# Designing a minibinder against the anthranilate 1,2-dioxygenase small subunit

The target was the small subunit of anthranilate 1,2-dioxygenase from Alphaproteobacteria.

Target sequence: MDGAVSIGTDVQFQIERMITDYAHAIDDDRLEMWPEFFTDDCSYRIINRENYAKGRRVGIMDCSSKGMLRDRILALREANVYEPHCYRHLQSGIRIVGDKDGAYQVETSFMIVRTMQEGDMSLFCAGKFIDEIVFEGSLPRFRKRIVVTDSNRIHTLIVIPI

Starting binder sequence: MSRRRRRLGIVEREVFDEDGELIAELYAFTPAPGDHIDIQPILYEYDEELLEEGIAEVREEAREVLRRLR

Predicted complex (target, then binder):
Amino acid sequence: MDGAVSIGTDVQFQIERMITDYAHAIDDDRLEMWPEFFTDDCSYRIINRENYAKGRRVGIMDCSSKGMLRDRILALREANVYEPHCYRHLQSGIRIVGDKDGAYQVETSFMIVRTMQEGDMSLFCAGKFIDEIVFEGSLPRFRKRIVVTDSNRIHTLIVIPI
Amino acid sequence: MSRRRRRLGIVEREVFDEDGELIAELYAFTPAPGDHIDIQPILYEYDEELLEEGIAEVREEAREVLRRLR
């Protein structure tokens, strides 16, 4: 047949690798790669834990296409003025929790340390990624990524994506 | 080196509840040279109807500004 990967360890590995590569791309300032981890019709959302659990629709970031993701990185590179900083993603507990209509439901725990140019290092964000991942050919891509933050008090604009 | 301000929005709007309490600040950006309007709320309280109304208003205002810049 078409040589499809059987569900199990190979699919798990490819998903884990993409999630890992995503974090490294952001942390290494390869932000132009960020939209390329997504499908064309993707969504990307940041919402706090309480609002997510209550099914609330308004988050602190809502992008509804790859074009919007690309525009965000373009703005960051060409127009935005912000205090220089970097992230360090620490991720664990990558878990495929379902499979529906060729889309894998995946959860990942995360923590981000933010380091400012002057050296201030802080726990910026901790939470869970709730993902819908599809394979385009043999390559996994996010169709949906929801960043569920544990804190409901992010009182600053987010420049570098999580 | 005092570089830096956070990203400047094209349109800013504050959302208040009926008691006059601030519940959100809404920032609408059009990344130059991109085309998409990006809405980033800073949330203090949650009222979905007021937030969605504010987001729709700031989005329309941002579209008008973008048309004038082009």

All structures and outcomes here were predicted rather than measured, and real binding may differ.

## Step 1: Pro41 to Trp and Leu43 to Tyr

In the binder's third strand, Pro41 rested against target Gly59 and Ile60, and Leu43 also touched Ile60. With both substitutions, the modelled interaction became much weaker, and the starting design was retained. The variant could not be placed reliably, perhaps because one or both aromatic rings were too bulky.

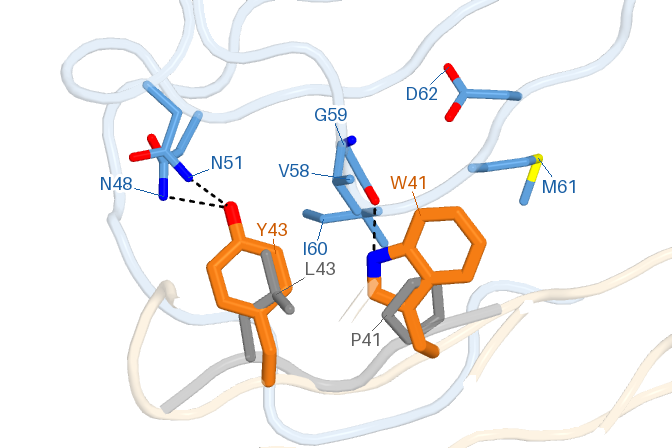
Pro41 to Trp and Leu43 to Tyr near target Gly59 and Ile60, with old side chains gray, new ones orange and target residues blue. Dashes in these pictures mark polar contacts in a single prediction; the discussion ignores those that don't recur across predictions.

## Step 2: Pro31 to His and Leu51 to Ile

Pro31, in the binder's second strand, touched target Asp71 and Ala75, while Leu51 in its helix met target Val58. The variant was expected to be a weaker binder and was dropped. Ile51 still met Val58, but His31 kept only Ala75, and binder His36 lost its backbone hydrogen bond to Asp71. The histidine may have disturbed the following loop, though neither change was tested alone.

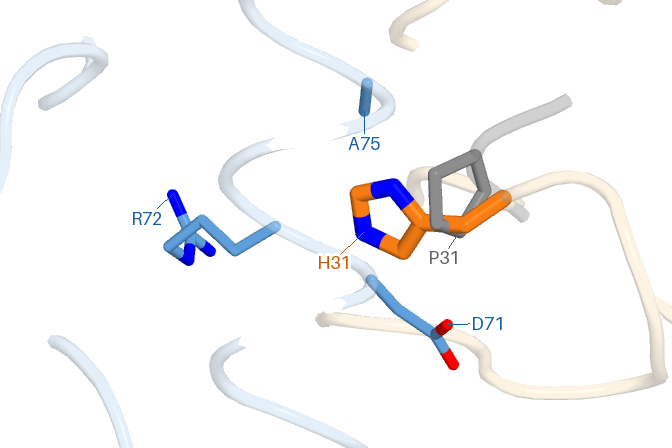
Pro31 to His beside target Asp71, Arg72 and Ala75.

## Step 3: Tyr27 to Arg and Glu52 to Lys

The binder's second-strand Tyr27 lay against target Leu157, and its helical Glu52 formed a salt bridge with target Arg57. Predicted binding weakened sharply, and the pair was discarded. No dependable binding arrangement emerged. Either a charge beside the nonpolar leucine or a lysine facing the positive arginine could have been responsible.

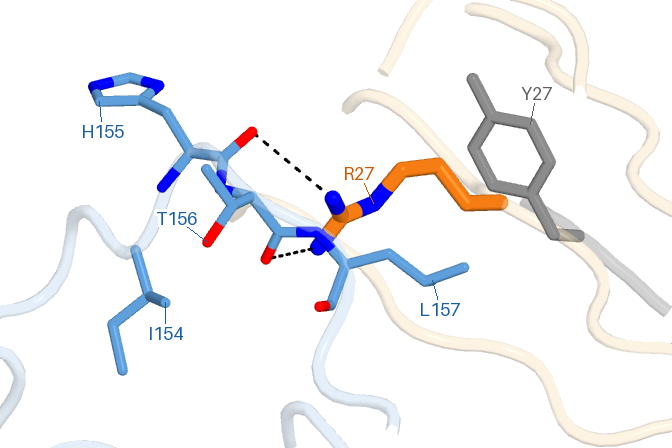
Tyr27 to Arg near target Ile154 through Leu157.

## Step 4: Leu43 to Pro and Ile55 to Leu

Binder Leu43 touched target Ile60, and Ile55 in the binder's helix touched target Val58. This variant was expected to bind far more weakly, so the starting design stood. Its position on the target was uncertain. Proline lacks a backbone NH and suits strands poorly, making it the likelier, though unproven, cause.

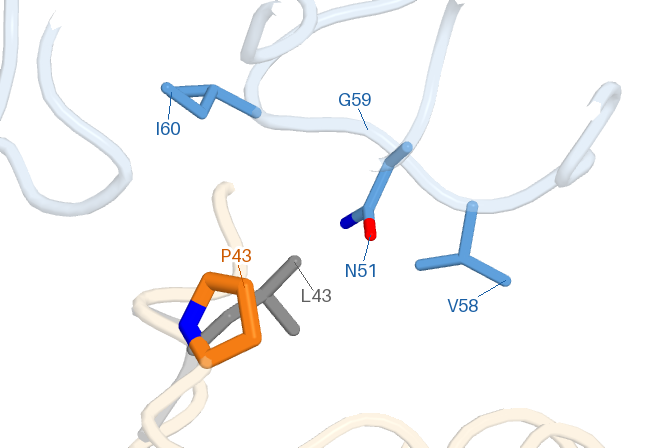
Leu43 to Pro near target Val58, Gly59 and Ile60.

## Step 5: Asp38 to Asn

Asp38, in the binder's third strand, made a salt bridge with target Arg72. The modelled interaction got stronger with asparagine, and this became the best design so far. Asn38 lay against target Met68 and Arg72 and hydrogen-bonded to the Met68 backbone. An amide can donate a hydrogen bond, and removing a negative charge near target Asp71 may have outweighed the lost salt bridge.

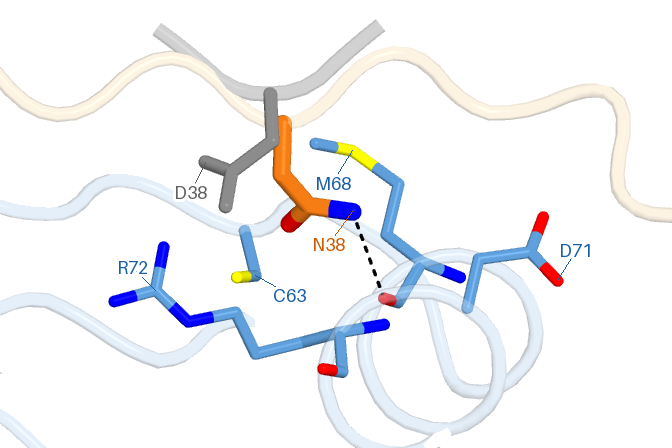
Asp38 to Asn among target Met68, Asp71 and Arg72.

## Step 6: Glu48 to Ala

From the binder's helix, Glu48 held target Arg57 through packing, a salt bridge and a hydrogen bond to its backbone. Alanine made the modelled interaction much weaker, so glutamate stayed. The variant had no reliable placement, suggesting that Glu48 was an anchor whose reach and charge a methyl group could not replace.

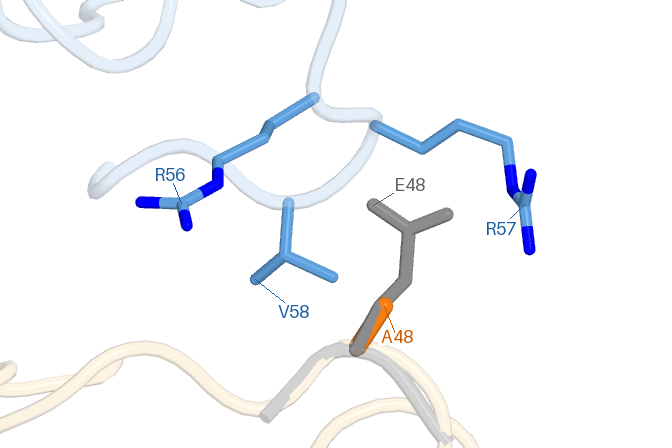
Glu48 to Ala near target Arg56, Arg57 and Val58, with the variant laid onto the earlier design's pose.

## Step 7: Thr30 to Ala and Pro33 to Gly

Thr30, in the binder's second strand, had no consistent target contact, and Pro33 in the following loop only grazed target Leu74. Together the substitutions gave a stronger predicted binder and were carried forward. Neither new residue made much contact, but the backbone of binder Ala32 gained a hydrogen bond to target Glu78, and binder His36 bonded to the backbone of target Gly67. The loop may have settled differently, though neither substitution could be credited alone.

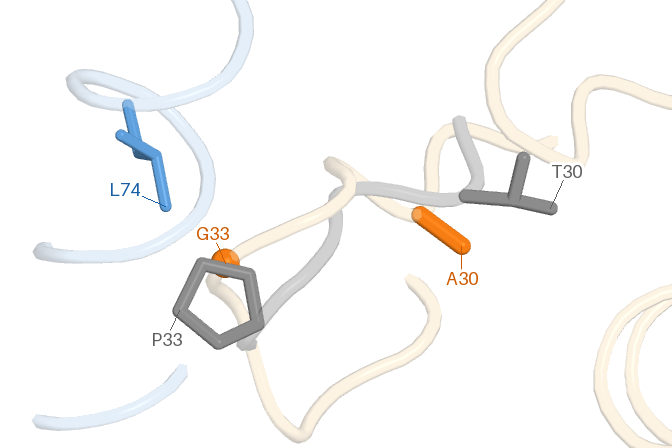
Thr30 to Ala and Pro33 to Gly, with target Leu74.

## Step 8: Gly34 to Ser

In the same binder loop, Gly34 lightly brushed target Asp71 and Leu74. Serine weakened the modelled interaction and was not kept. It hydrogen-bonded to Asp71, but the backbone bonds from binder Ala32 to target Glu78 and binder Asp35 to Asp71 disappeared. The loop probably relied on a shape that glycine adopts more easily.

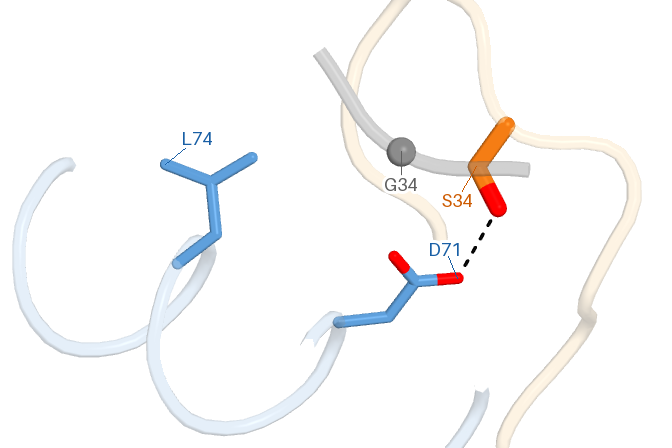
Gly34 to Ser beside target Asp71 and Leu74.

## Step 9: Asn38 to Ile

Binder Asn38 touched target Met68 and Arg72 and bonded to the Met68 backbone. Predicted binding was essentially unchanged with isoleucine, and asparagine remained. Ile38 gave up the hydrogen bond but contacted target Cys63, Asp71 and Arg72, while binder Gln40 gained a hydrogen bond to Arg72. This suggested that being uncharged mattered more here than the amide's particular bond.

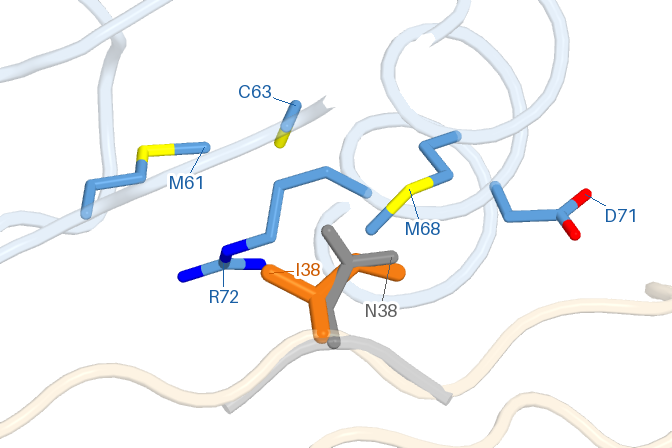
Asn38 to Ile among target Cys63, Met68, Asp71 and Arg72.

## Step 10: Asn38 to Trp and Tyr46 to Gln

Binder Asn38 sat against target Met68 and Arg72. Tyr46, in the loop before the binder's helix, touched target Asn51, Arg56 and Val58 and hydrogen-bonded to the backbone of Arg57 and Val58. The variant was expected to be a much weaker binder and was rejected. It could not be positioned with confidence; crowding by tryptophan and loss of the tyrosine's contacts were both plausible causes.

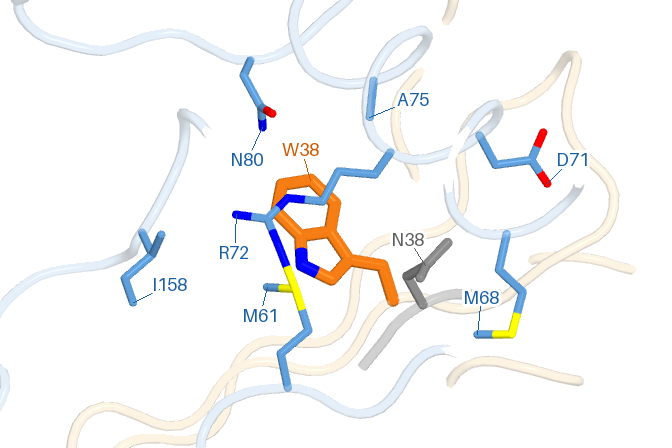
Asn38 to Trp near target Met68, Asp71 and Arg72.

## Step 11: Glu48 to Asp and Glu52 to Asp

Both glutamates in this pair reached from the binder's helix to form salt bridges with target Arg57. Shortening them made the modelled interaction far weaker, and neither change was kept. Asp52 retained its salt bridge, whereas Asp48 scarcely reached Arg57. Since charge was preserved, length appeared to matter, most likely at position 48.

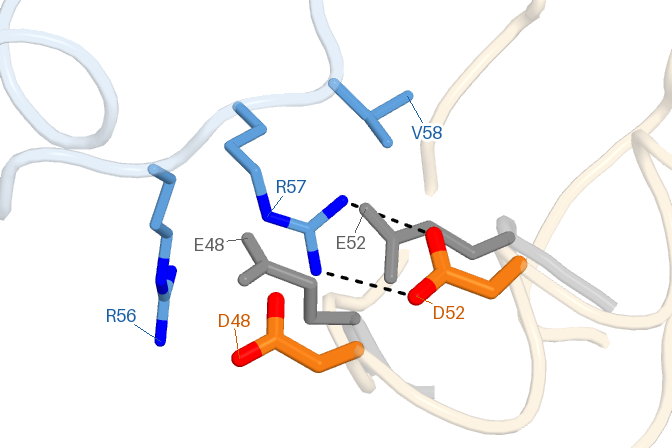
Glu48 to Asp and Glu52 to Asp beside target Arg56, Arg57 and Val58.

## Step 12: Ile42 to Met and Leu51 to Pro

Ile42, in the binder's third strand, nestled against target His155, Thr156 and Leu157, and binder Leu51 met target Val58. A large drop in predicted binding followed, leaving the best design so far unchanged. No trustworthy complex emerged. Proline may have disrupted the helix carrying Glu48 and Glu52, and methionine's own effect remained unknown.

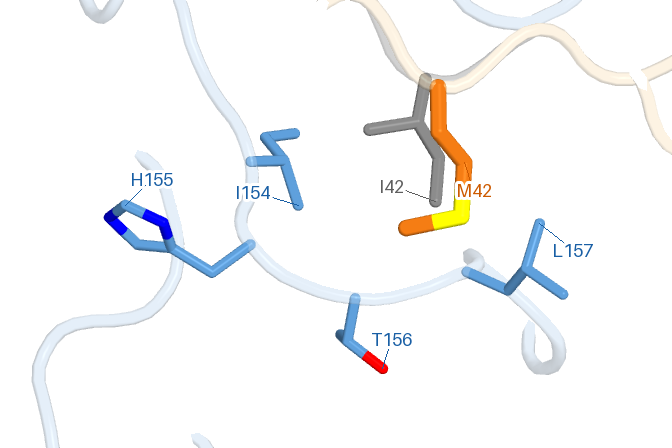
Ile42 to Met near target His155, Thr156 and Leu157.

## Step 13: Phe29 to Leu and Ile42 to Ala

The binder's second-strand Phe29 shared target Leu157 with binder Ile42, which also touched target His155 and Thr156. The modelled interaction got weaker, and the pair was set aside. Leu29 met target Ala75 instead, and Ala42 reached only His155. The smaller side chains probably left the nonpolar Leu157 less well covered.

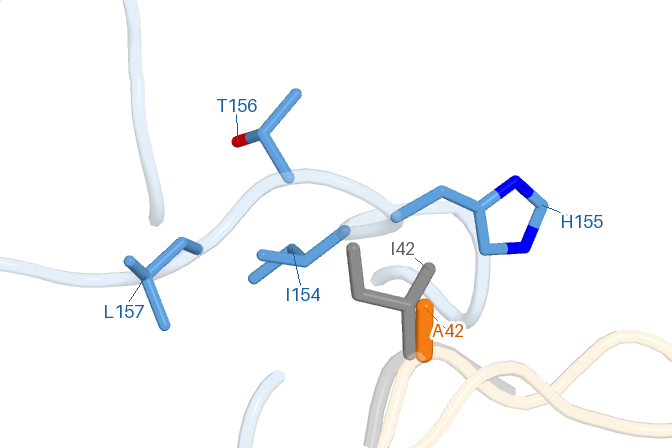
Ile42 to Ala near target His155, Thr156 and Leu157.

## Step 14: Pro31 to Val and Pro41 to Leu

Binder Pro31 now touched target Asp71, Leu74 and Ala75, and binder Pro41 touched target Ile60. The variant was expected to be a stronger binder and became the best design so far. Val31 kept Leu74 and Ala75, while Leu41 both lay against Ile60 and formed a backbone-to-backbone hydrogen bond with it. Binder Leu8 also gained contact with target Ala75 and Ala79. Replacing proline frees a backbone NH, so better strand pairing was a plausible reason, although the substitutions were not tested singly.

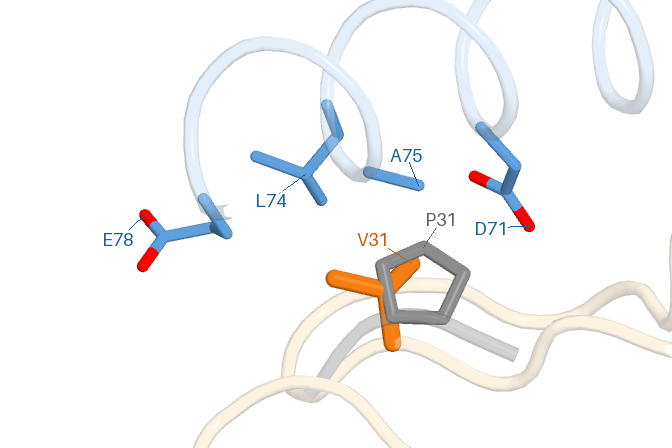
Pro31 to Val beside target Asp71, Leu74 and Ala75.

## Step 15: Tyr46 to Leu and Ile55 to Val

Binder Tyr46 still engaged target Asn51 and Arg56 through Val58, while binder Ile55 now only skimmed Val58. Predicted binding became much weaker, and both substitutions were dropped. Leu46 touched only Asn51, and Val55 had no lasting contact. Given how little Ile55 had touched, losing the tyrosine's ring and hydrogen bonds was the likelier explanation.

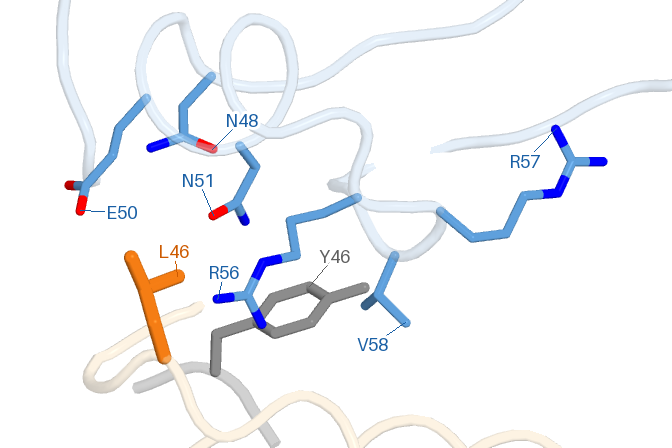
Tyr46 to Leu near target Asn51, Arg56, Arg57 and Val58.

## Step 16: Val31 to Pro and Asn38 to Asp

Binder Val31 rested on target Leu74 and Ala75, and binder Asn38 touched target Arg72 and bonded to the target's Met68 backbone. Restoring the starting residues weakened the modelled interaction, so Val31 and Asn38 stayed. Pro31 regained target Asp71, and Asp38 traded the hydrogen bond for its Arg72 salt bridge. This agreed with step 5 but left position 31's contribution unresolved.

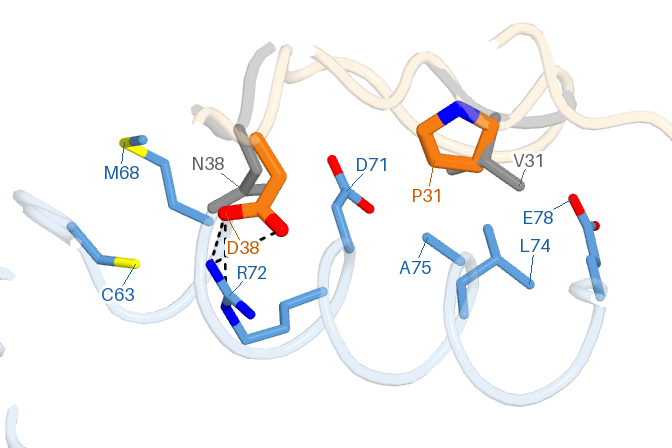
Val31 to Pro and Asn38 to Asp near target Met68, Asp71, Arg72 and Ala75.

## Step 17: Gln40 to Val and Tyr46 to Asn

Gln40, in the binder's third strand, touched target Met61, Leu157 and Ile158 and hydrogen-bonded to the Ile158 backbone. Binder Tyr46 bonded to the backbone of target Arg57 and Val58. The result was a far weaker predicted binder, which was discarded. Val40 kept the packing without the hydrogen bond, Asn46 bonded to target Glu50 and Asn51 instead, and binder Glu48 lost its Arg57 salt bridge. Tyrosine may therefore also have helped align Glu48 with Arg57.

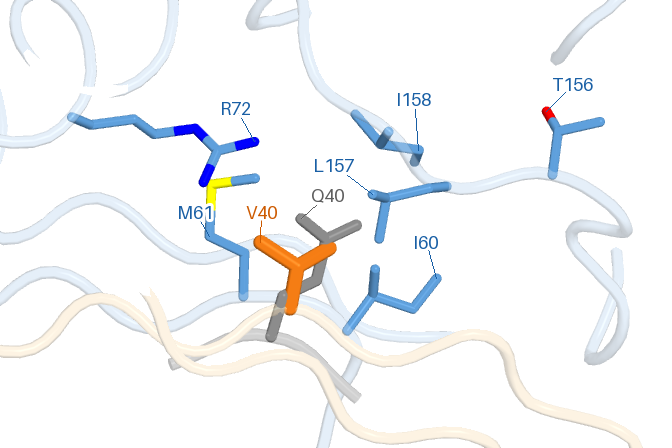
Gln40 to Val among target Met61, Leu157 and Ile158.

## Step 18: Gly33 to Val

Binder loop residue Gly33 made only glancing contact with target Leu74. With valine the modelled interaction stayed about the same, and glycine was retained. Val33 settled against Leu74, but the contacts did not explain why this brought no gain.

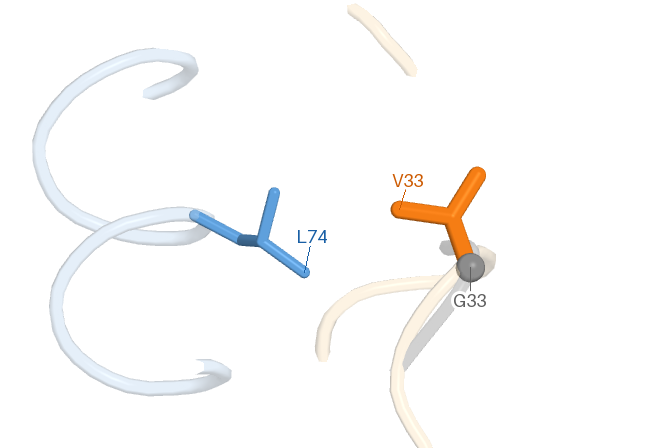
Gly33 to Val beside target Leu74.

## The resulting design

The best design overall came from step 14 and was expected to be a much stronger binder than the start. It carried Thr30 to Ala, Pro31 to Val, Pro33 to Gly, Asp38 to Asn and Pro41 to Leu.

Final binder sequence: MSRRRRRLGIVEREVFDEDGELIAELYAFAVAGGDHINIQLILYEYDEELLEEGIAEVREEAREVLRRLR

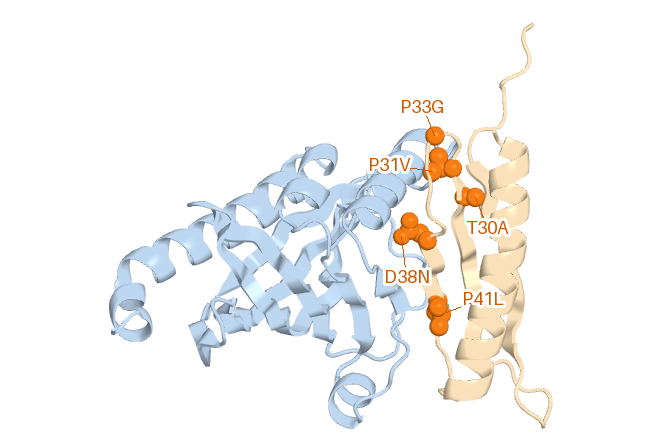
The final complex, with the target pale blue, the binder pale orange and side chains that differ from the start as orange spheres.

## What the predictions favored

The predictions favored a binder that gripped the target's Arg56 to Val58 loop with Tyr46, Glu48 and Glu52, supported by nonpolar Leu51. The evidence was most direct for a long, acidic side chain at 48. Every variant lacking Tyr46 fared much worse, although each carried another substitution.

Along the binder's third strand, the preferred pattern was Gln40 bonding to the backbone of target Ile158, Leu41 and Leu43 against target Ile60, and Ile42 joining binder Tyr27 over target Leu157. Support for these came from contacts and paired substitutions. Near target Asp71, the predictions favored glycine at binder position 34 and a medium-sized, uncharged residue at 38, either asparagine or isoleucine. Position 33 accepted glycine or valine.

The clearest things to avoid were aspartate at 38, serine at 34 and truncation of Glu48. Paired substitutions also argued, less directly, against proline at 41, 43 or 51, bulky aromatics at 38, 41 or 43, and positive charges at 27 or 52.